# Editing a minibinder against a fruit fly protein

Our target was a protein from Drosophila melanogaster, or possibly one domain of it.

Target sequence: MNVEKLLNLVDLFLGAVILGSVRAEKDVFLTKMECRNYMPELVRNVSCNLNQTSHRTGSIDAEFILTQDVENLKGIFILTLKRGSHGTNFTTLNIDYCQILSSVEKHFIPKMVTTQLRQISNFPLQCPLKMNTRYYVKEFTINSKFIPSYMPETNFISDAHLNIKNRKAFRFLIEGRFSTRLQQKYNKS

Starting binder: MKKREVEIIKVDKEGFATVKLYVDGKLINEVNVLLPNADMTDEQIRELVTEGGIFDFIEIFSQ

Here is the predicted structure of the unmutated complex.
């Protein structure tokens, strides 16, 4: 038996146990979405929609066209957890979005994200993003498997800032709620 | 074999613990973790962070 295959099986088993512990069955409900375009000369035909009627938890459609090739796309991701009216920064991450696109083989979690993107979008496997190409994502949902098992049942603000050549280009804001699915009272089991 | 370490900086009145995350002695990020119990010991907090998937989540975005 290959040791790498054995380690992968152990990781899958531990992941299942952790998900079982976190299988307090958290749903990620999306309640608000906002896009801001700071570079209309570069990013055109921007559309961002939150669909709350066809998906119980909400889904996101987005599209845009670039007027130039974009070789580098970096920025920050800010996750805020809200308790009542007060928000507390859970973390702020420096993100290389081009690296995320190309990280198919790095880790289970990054691979899950890039695999999902390939199913619902036409984003390339790596930068550059090409000019005069309509890029889109359709029916994107946030899967509970992507959420750390710790994550509390709370409201959140997910605020992604994308920069091109160190200039503010785009902002993508999502508000929602992490909610434990304990309500299986109608499920005949 | 990565060595994961958690440094507790403070616990505030809102029940958030500010912690720094280290991998092989290098600081990879800082997070504010909402504690399920206000009376958690430092050891319990470190275990919550280490076993709660926070390192895996942060490491996705860190090099």
């Amino acid at each position: 038996m290959n040791v790498e295959k054995l380690l992968n099986l152990v990781d899958l088993f531990l992941g299942a146990v952790i998900l079982g512990s976190v299988r307090a069955e958290k749903d990620v409900f999306l309640t608000k979405m906002e896009c801001r375009n700071y570079m209309p000369e570069l990013v055109r035909n921007v559309s961002c929609n939150l669909n709350q009627t066809s998906h119980r938890t909400g889904s996101i459609d987005a599209e845009f066209i670039l007027t130039q090739d974009v070789e580098n796309l970096k920025g920050i991701f800010i996750l805020t957890l809200k308790r009542g009216s007060h928000g507390t920064n859970f973390t702020t991450l420096n993100i290389d979005y081009c690296q995320i696109l190309s990280s198919v083989e790095k880790h289970f979690i990054p691979k899950m994200v890039t695999t999902q993107l390939r199913q619902i979008s036409n984003f390339p496997l790596q930068c550059p993003l090409k000019m005069n190409t309509r890029y889109y994502v359709k029916e994107f949902t946030i899967n509970s498997k992507f959420i750390p098992s710790y994550m509390p049942e709370t409201n959140f603000i997910s605020d992604a800032h994308l920069n091109i050549k160190n200039r503010k280009a785009f902002r993508f804001l999502i508000e929602g709620r992490f909610s434990t699915r304990l309500q299986q009272k109608y499920n005949k089991s | 074999m990565k060595k994961r370490e958690v440094e507790i900086i403070k616990v505030d009145k809102e029940g958030f613990a500010t912690v720094k995350l280290y991998v092989d002695g290098k600081l990879i990020n800082e997070v504010n973790v909402l504690l399920p119990n206000a009376d958690m010991t430092d050891e319990q907090i470190r275990e919550l962070v280490t076993e709660g998937g926070i390192f895996d989540f942060i490491e996705i975005f860190s090099q």

Every structure here, and every gain, loss or tie, was a computational estimate rather than a measurement.

## 1. I54F

We began in the binder's second helix with I54F, where isoleucine lay against the target's F90 and Y150. It seemed that the edit left predicted affinity far lower. No reliable complex emerged, so we could infer only that a phenylalanine did not suit this position with the rest of the binder as it stood.

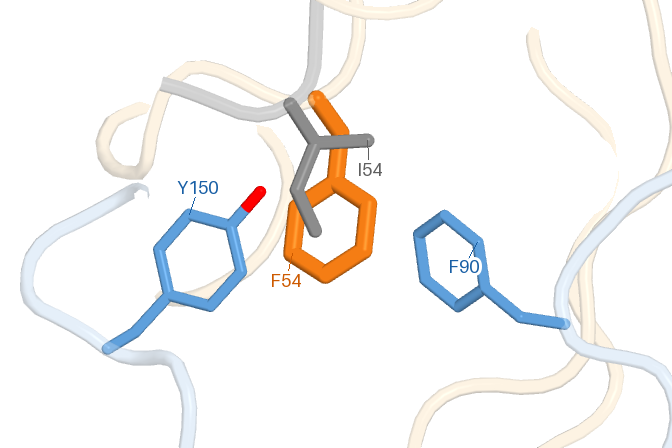
I54F beside target F90 and Y150, with the old side chain in gray, the new one in orange and target residues in blue. The close-ups each come from a single predicted structure, whose polar contacts are dashed; the description keeps to bonds found in a majority of the models.

## 2. F61V

Farther along that helix came F61V, replacing a ring that touched target L93, I95 and I100. The variant was predicted to perform far worse than the working design, and its placement was uncertain. Valine was probably too short to cover that hydrophobic patch.

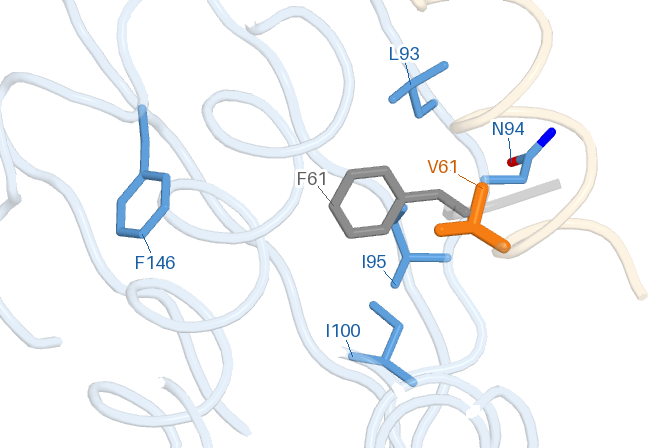
F61V with target L93, I95, I100 and F146.

## 3. F16W

Next was F16W, in the binder's second strand, where phenylalanine rested on target T88. The computed outcome was strongly positive for binding. Tryptophan kept T88 and also reached target L81, so its larger ring plausibly buried more nonpolar surface. We carried F16W forward.

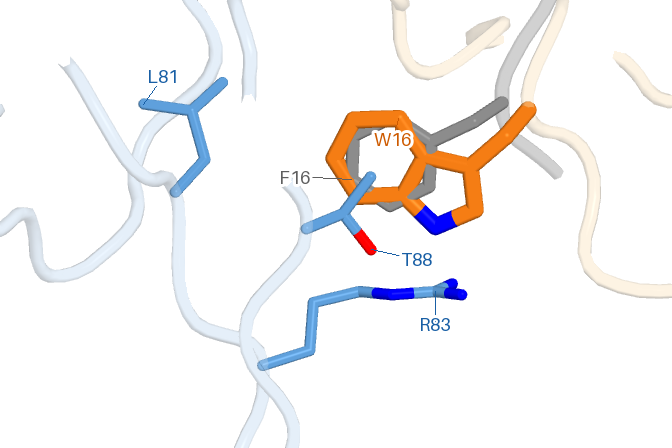
F16W with target L81, R83 and T88.

## 4. L48F

In the binder's first helix, L48F replaced a leucine that leaned on target Y150. With this edit, the complex was expected to be much less stable. The model found no convincing arrangement, which left no contacts to explain the loss. Perhaps the ring fitted poorly among the binder neighbours it then had.

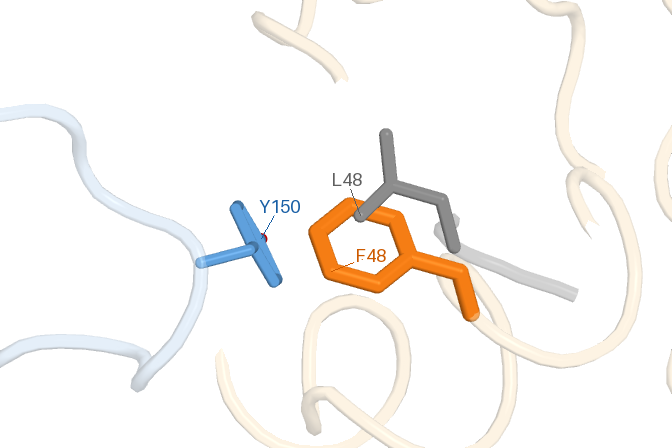
L48F beside target Y150.

## 5. N32Y and L34M

Now to the binder's third strand, with N32Y and L34M together. N32 touched target T88 and hydrogen-bonded to the backbone of N89 and, through its own backbone, to that of F90. L34 met target R83 and P152, and its backbone bonded to Y150.

The prediction marked this variant as sharply affinity-lowering, with no dependable complex. A bulky tyrosine might have disturbed the strand pairing, or a flexible methionine might have fitted loosely, but we could not separate the two.

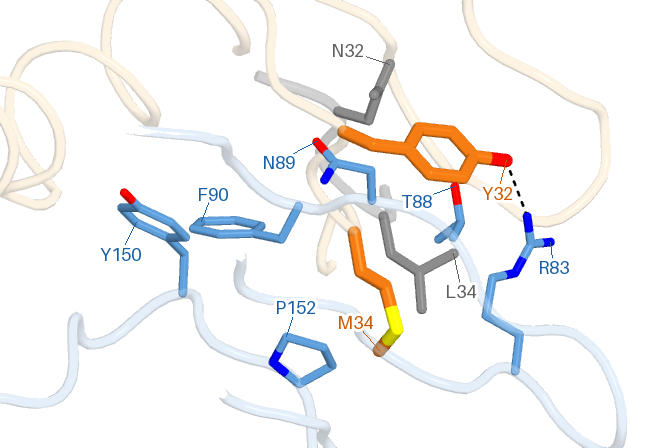
N32Y and L34M with target R83, T88, N89, F90, Y150 and P152.

## 6. I54F

I54F came up again, this time with W16 in the binder and the isoleucine still against target F90 and Y150. Once more, it appeared to leave predicted affinity much lower, and the binding position was unresolved. Evidently the tryptophan did not compensate.

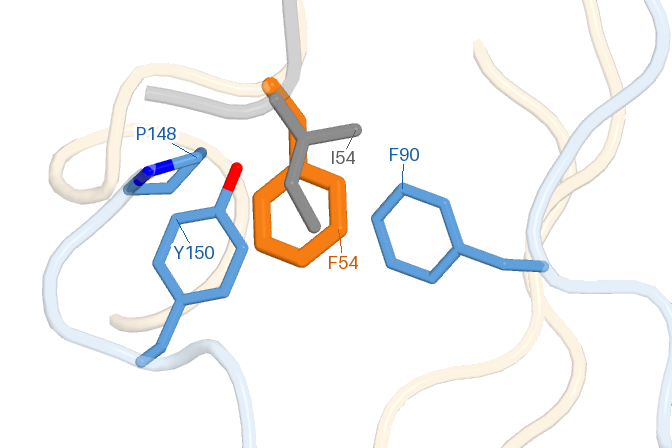
I54F with target F90, P148 and Y150.

## 7. I54L

What about I54L, which swapped that same isoleucine, beside target F90 and Y150, for its isomer? In the model, this variant fared far worse than the working design and could not be placed reliably. Size and hydrophobicity hardly changed, which suggested that the site was sensitive to shape.

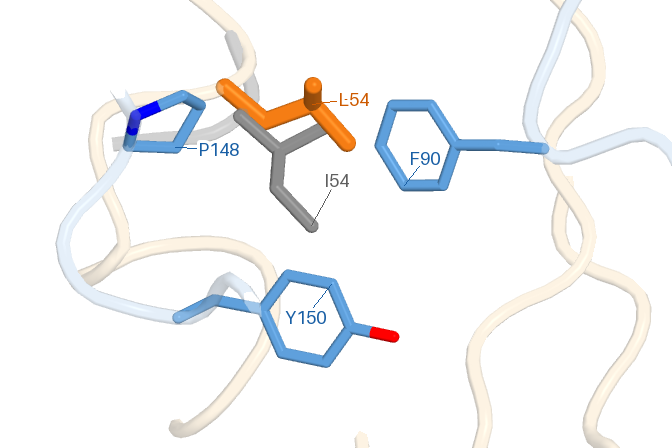
I54L, laid onto the earlier design's pose, with target F90, P148 and Y150.

## 8. V31A

Back in the third strand, V31A trimmed a valine that sat against target T91. Compared with the working design, the computed outcome was strongly negative for binding.

Alanine only grazed target F90. Hydrogen bonds also disappeared elsewhere: from binder N29 to target T91, from the L34 backbone to Y150, and between the backbones of G52 and target S149. Valine favors strands, and its branched side chain probably helped hold this part of the interface in position.

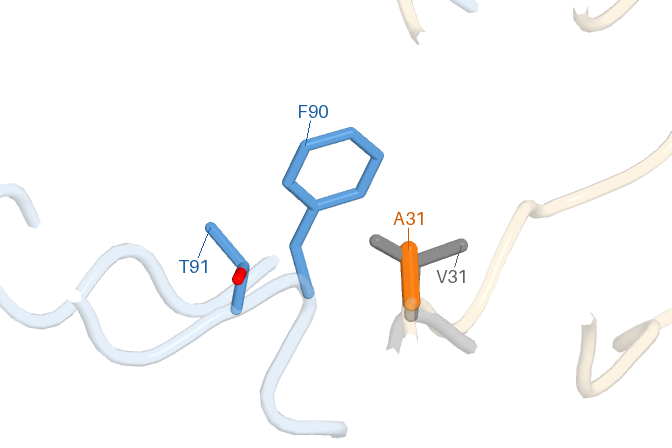
V31A with target F90 and T91.

## 9. S62V

In the binder's terminal loop, S62V replaced a serine that just brushed target L93. With valine there, the complex was predicted to be more stable.

Valine touched L93 just as lightly, while binder N29 lost its hydrogen bond to the target's T92 backbone and binder I58 lost contact with T91. A nonpolar side chain might have suited the nearby leucine, but the contacts did not explain the gain. S62V joined the working design.

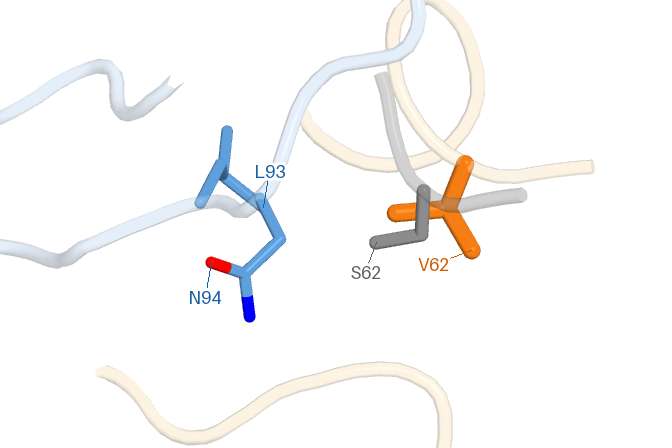
S62V with target L93 and N94.

## 10. L48F and I54F

Here L48F and I54F arrived together, on a binder carrying W16 and V62. L48 had touched target Y150, and I54 both F90 and Y150. The prediction classed the pair as affinity-enhancing, and we kept both edits.

F48 stayed on Y150, while F54 met F90, Y150 and now P148. The N29 bond to the T92 backbone returned, as did the I58 contact with T91. In exchange, binder V33 left Y150, and backbone hydrogen bonds from L34 to Y150 and from G52 to S149 were lost.

Remember that each edit alone had been predicted to hurt badly. The rings may have fitted as a pair around the target's tyrosine. However, the single edits were made before S62V, so that valine could also have mattered.

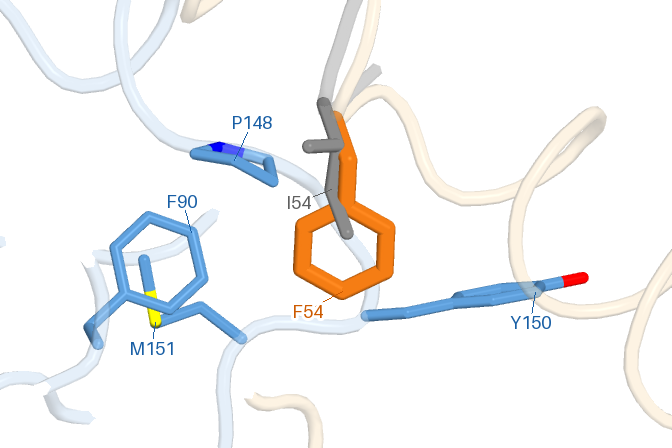
I54F with target F90, P148, Y150 and M151.

## 11. V31P

V31P put proline into the third strand, where valine now touched target F90. Predicted affinity seemed to end up far lower, and no trustworthy complex formed. Proline lacks a backbone NH and restricts the chain, so it likely distorted the strand that paired with the target.

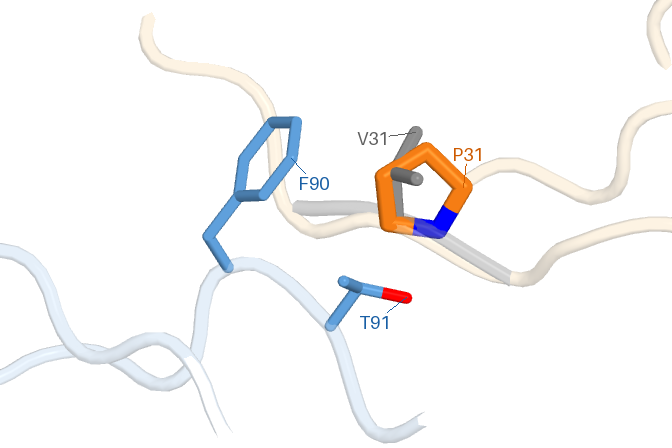
V31P, laid onto the earlier design's pose, with target F90 and T91.

## 12. F48G and I58S

F48G removed the ring on target Y150, and I58S replaced an isoleucine lying across target T91 and L93. This variant was predicted to perform far below the working design, without a settled binding position. Both edits stripped away hydrophobic surface, and glycine can also loosen a helix. Either or both could have been responsible.

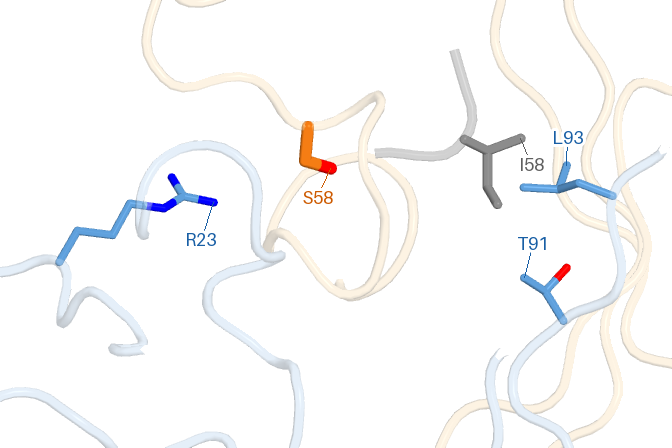
I58S, laid onto the earlier design's pose, with target R23, T91 and L93.

## 13. F54Y

F54Y added just a hydroxyl to the ring nestled among target F90, P148 and Y150. The computed effect on binding was heavily negative, and the model could not dock the variant convincingly. Presumably this largely nonpolar site offered the hydroxyl too little room or no hydrogen-bond partner.

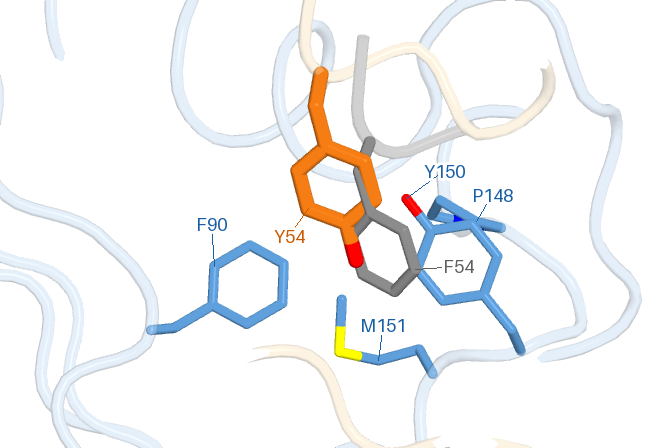
F54Y with target F90, P148, Y150 and M151.

## 14. F48L and F54L

Then F48L and F54L together turned both rings into leucines. F48 had touched target Y150, and F54 had touched F90, P148 and Y150. With these edits, the complex was expected to be far less stable.

Notice that the leucines touched the very same target residues. Binder V33 and the L34 backbone even regained Y150, although I58 lost T91. The contacts alone did not account for so large a drop, but the leucines may have filled the space less snugly.

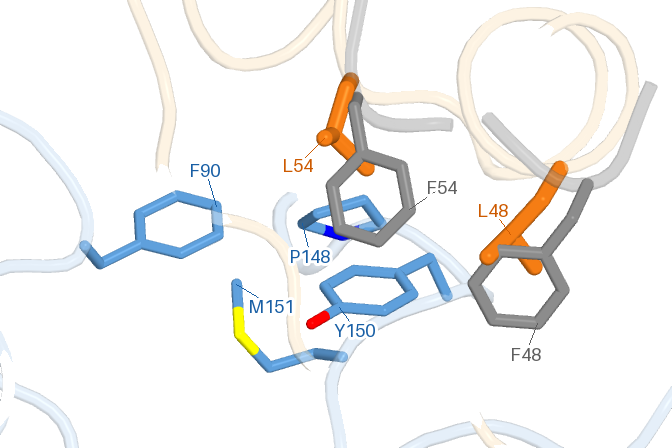
F48L and F54L with target F90, P148, Y150 and M151.

## 15. F54L

F54L by itself kept binder F48 and replaced only the ring against target F90, P148 and Y150. It was predicted to be strongly affinity-lowering, with no credible placement. Leucine at 54 had now fared poorly beside either leucine or phenylalanine at 48, suggesting that its shape was a poor match.

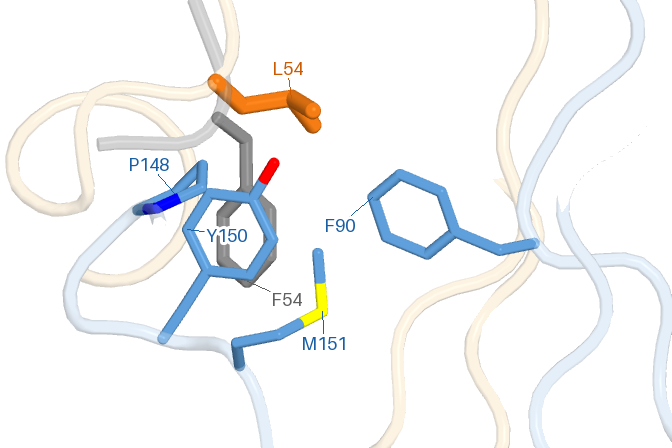
F54L with target F90, P148, Y150 and M151.

## 16. E30R

E30R reversed a charge in the third strand, where glutamate hydrogen-bonded to target T91 through its backbone. The edit appeared to leave predicted affinity about where it was. Arginine made the same backbone bond, which probably explained why the side chain mattered little. The working design kept E30.

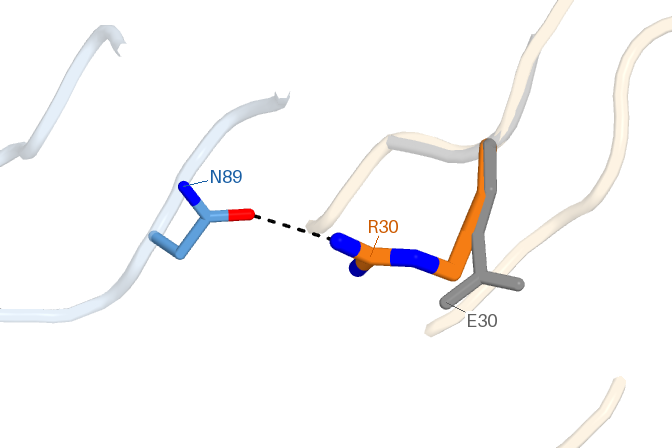
E30R beside target N89.

## What the target asked of a binder

The best design was the one from variant 10, carrying F16W, L48F, I54F and S62V. Its modelled interface was confident, and it was predicted to bind far better than the starting binder.

Final binder: MKKREVEIIKVDKEGWATVKLYVDGKLINEVNVLLPNADMTDEQIREFVTEGGFFDFIEIFVQ

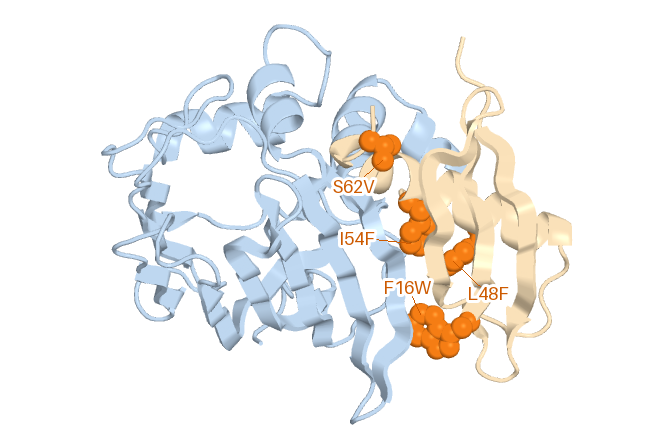
The whole final complex, with the target in pale blue, the binder in pale orange and side chains that differ from the start as orange spheres.

So what did the predictions favor? First came a binder strand, N29 through N32, hydrogen-bonded along target N89 to T92, with a branched valine at 31 and some freedom of charge at 30. Nearby, binder L34 met target R83 and P152, and the G52 backbone bonded to S149 and Y150.

Around that strand, they favored large hydrophobic side chains: tryptophan at 16 against target L81 and T88, phenylalanine at 61 against L93 and I95, and phenylalanines at 48 and 54 together around Y150, with F54 also reaching F90 and P148. Binder F57, I58 and I60 completed this surface, though none was edited alone. Valine was preferred to serine at 62 for unclear reasons.

The predictions argued against alanine or proline at 31, valine at 61, and leucine or tyrosine at 54. They also disfavored the pairs N32Y with L34M and F48G with I58S, and introducing a ring at 48 or 54 without its partner, at least in the backgrounds tried.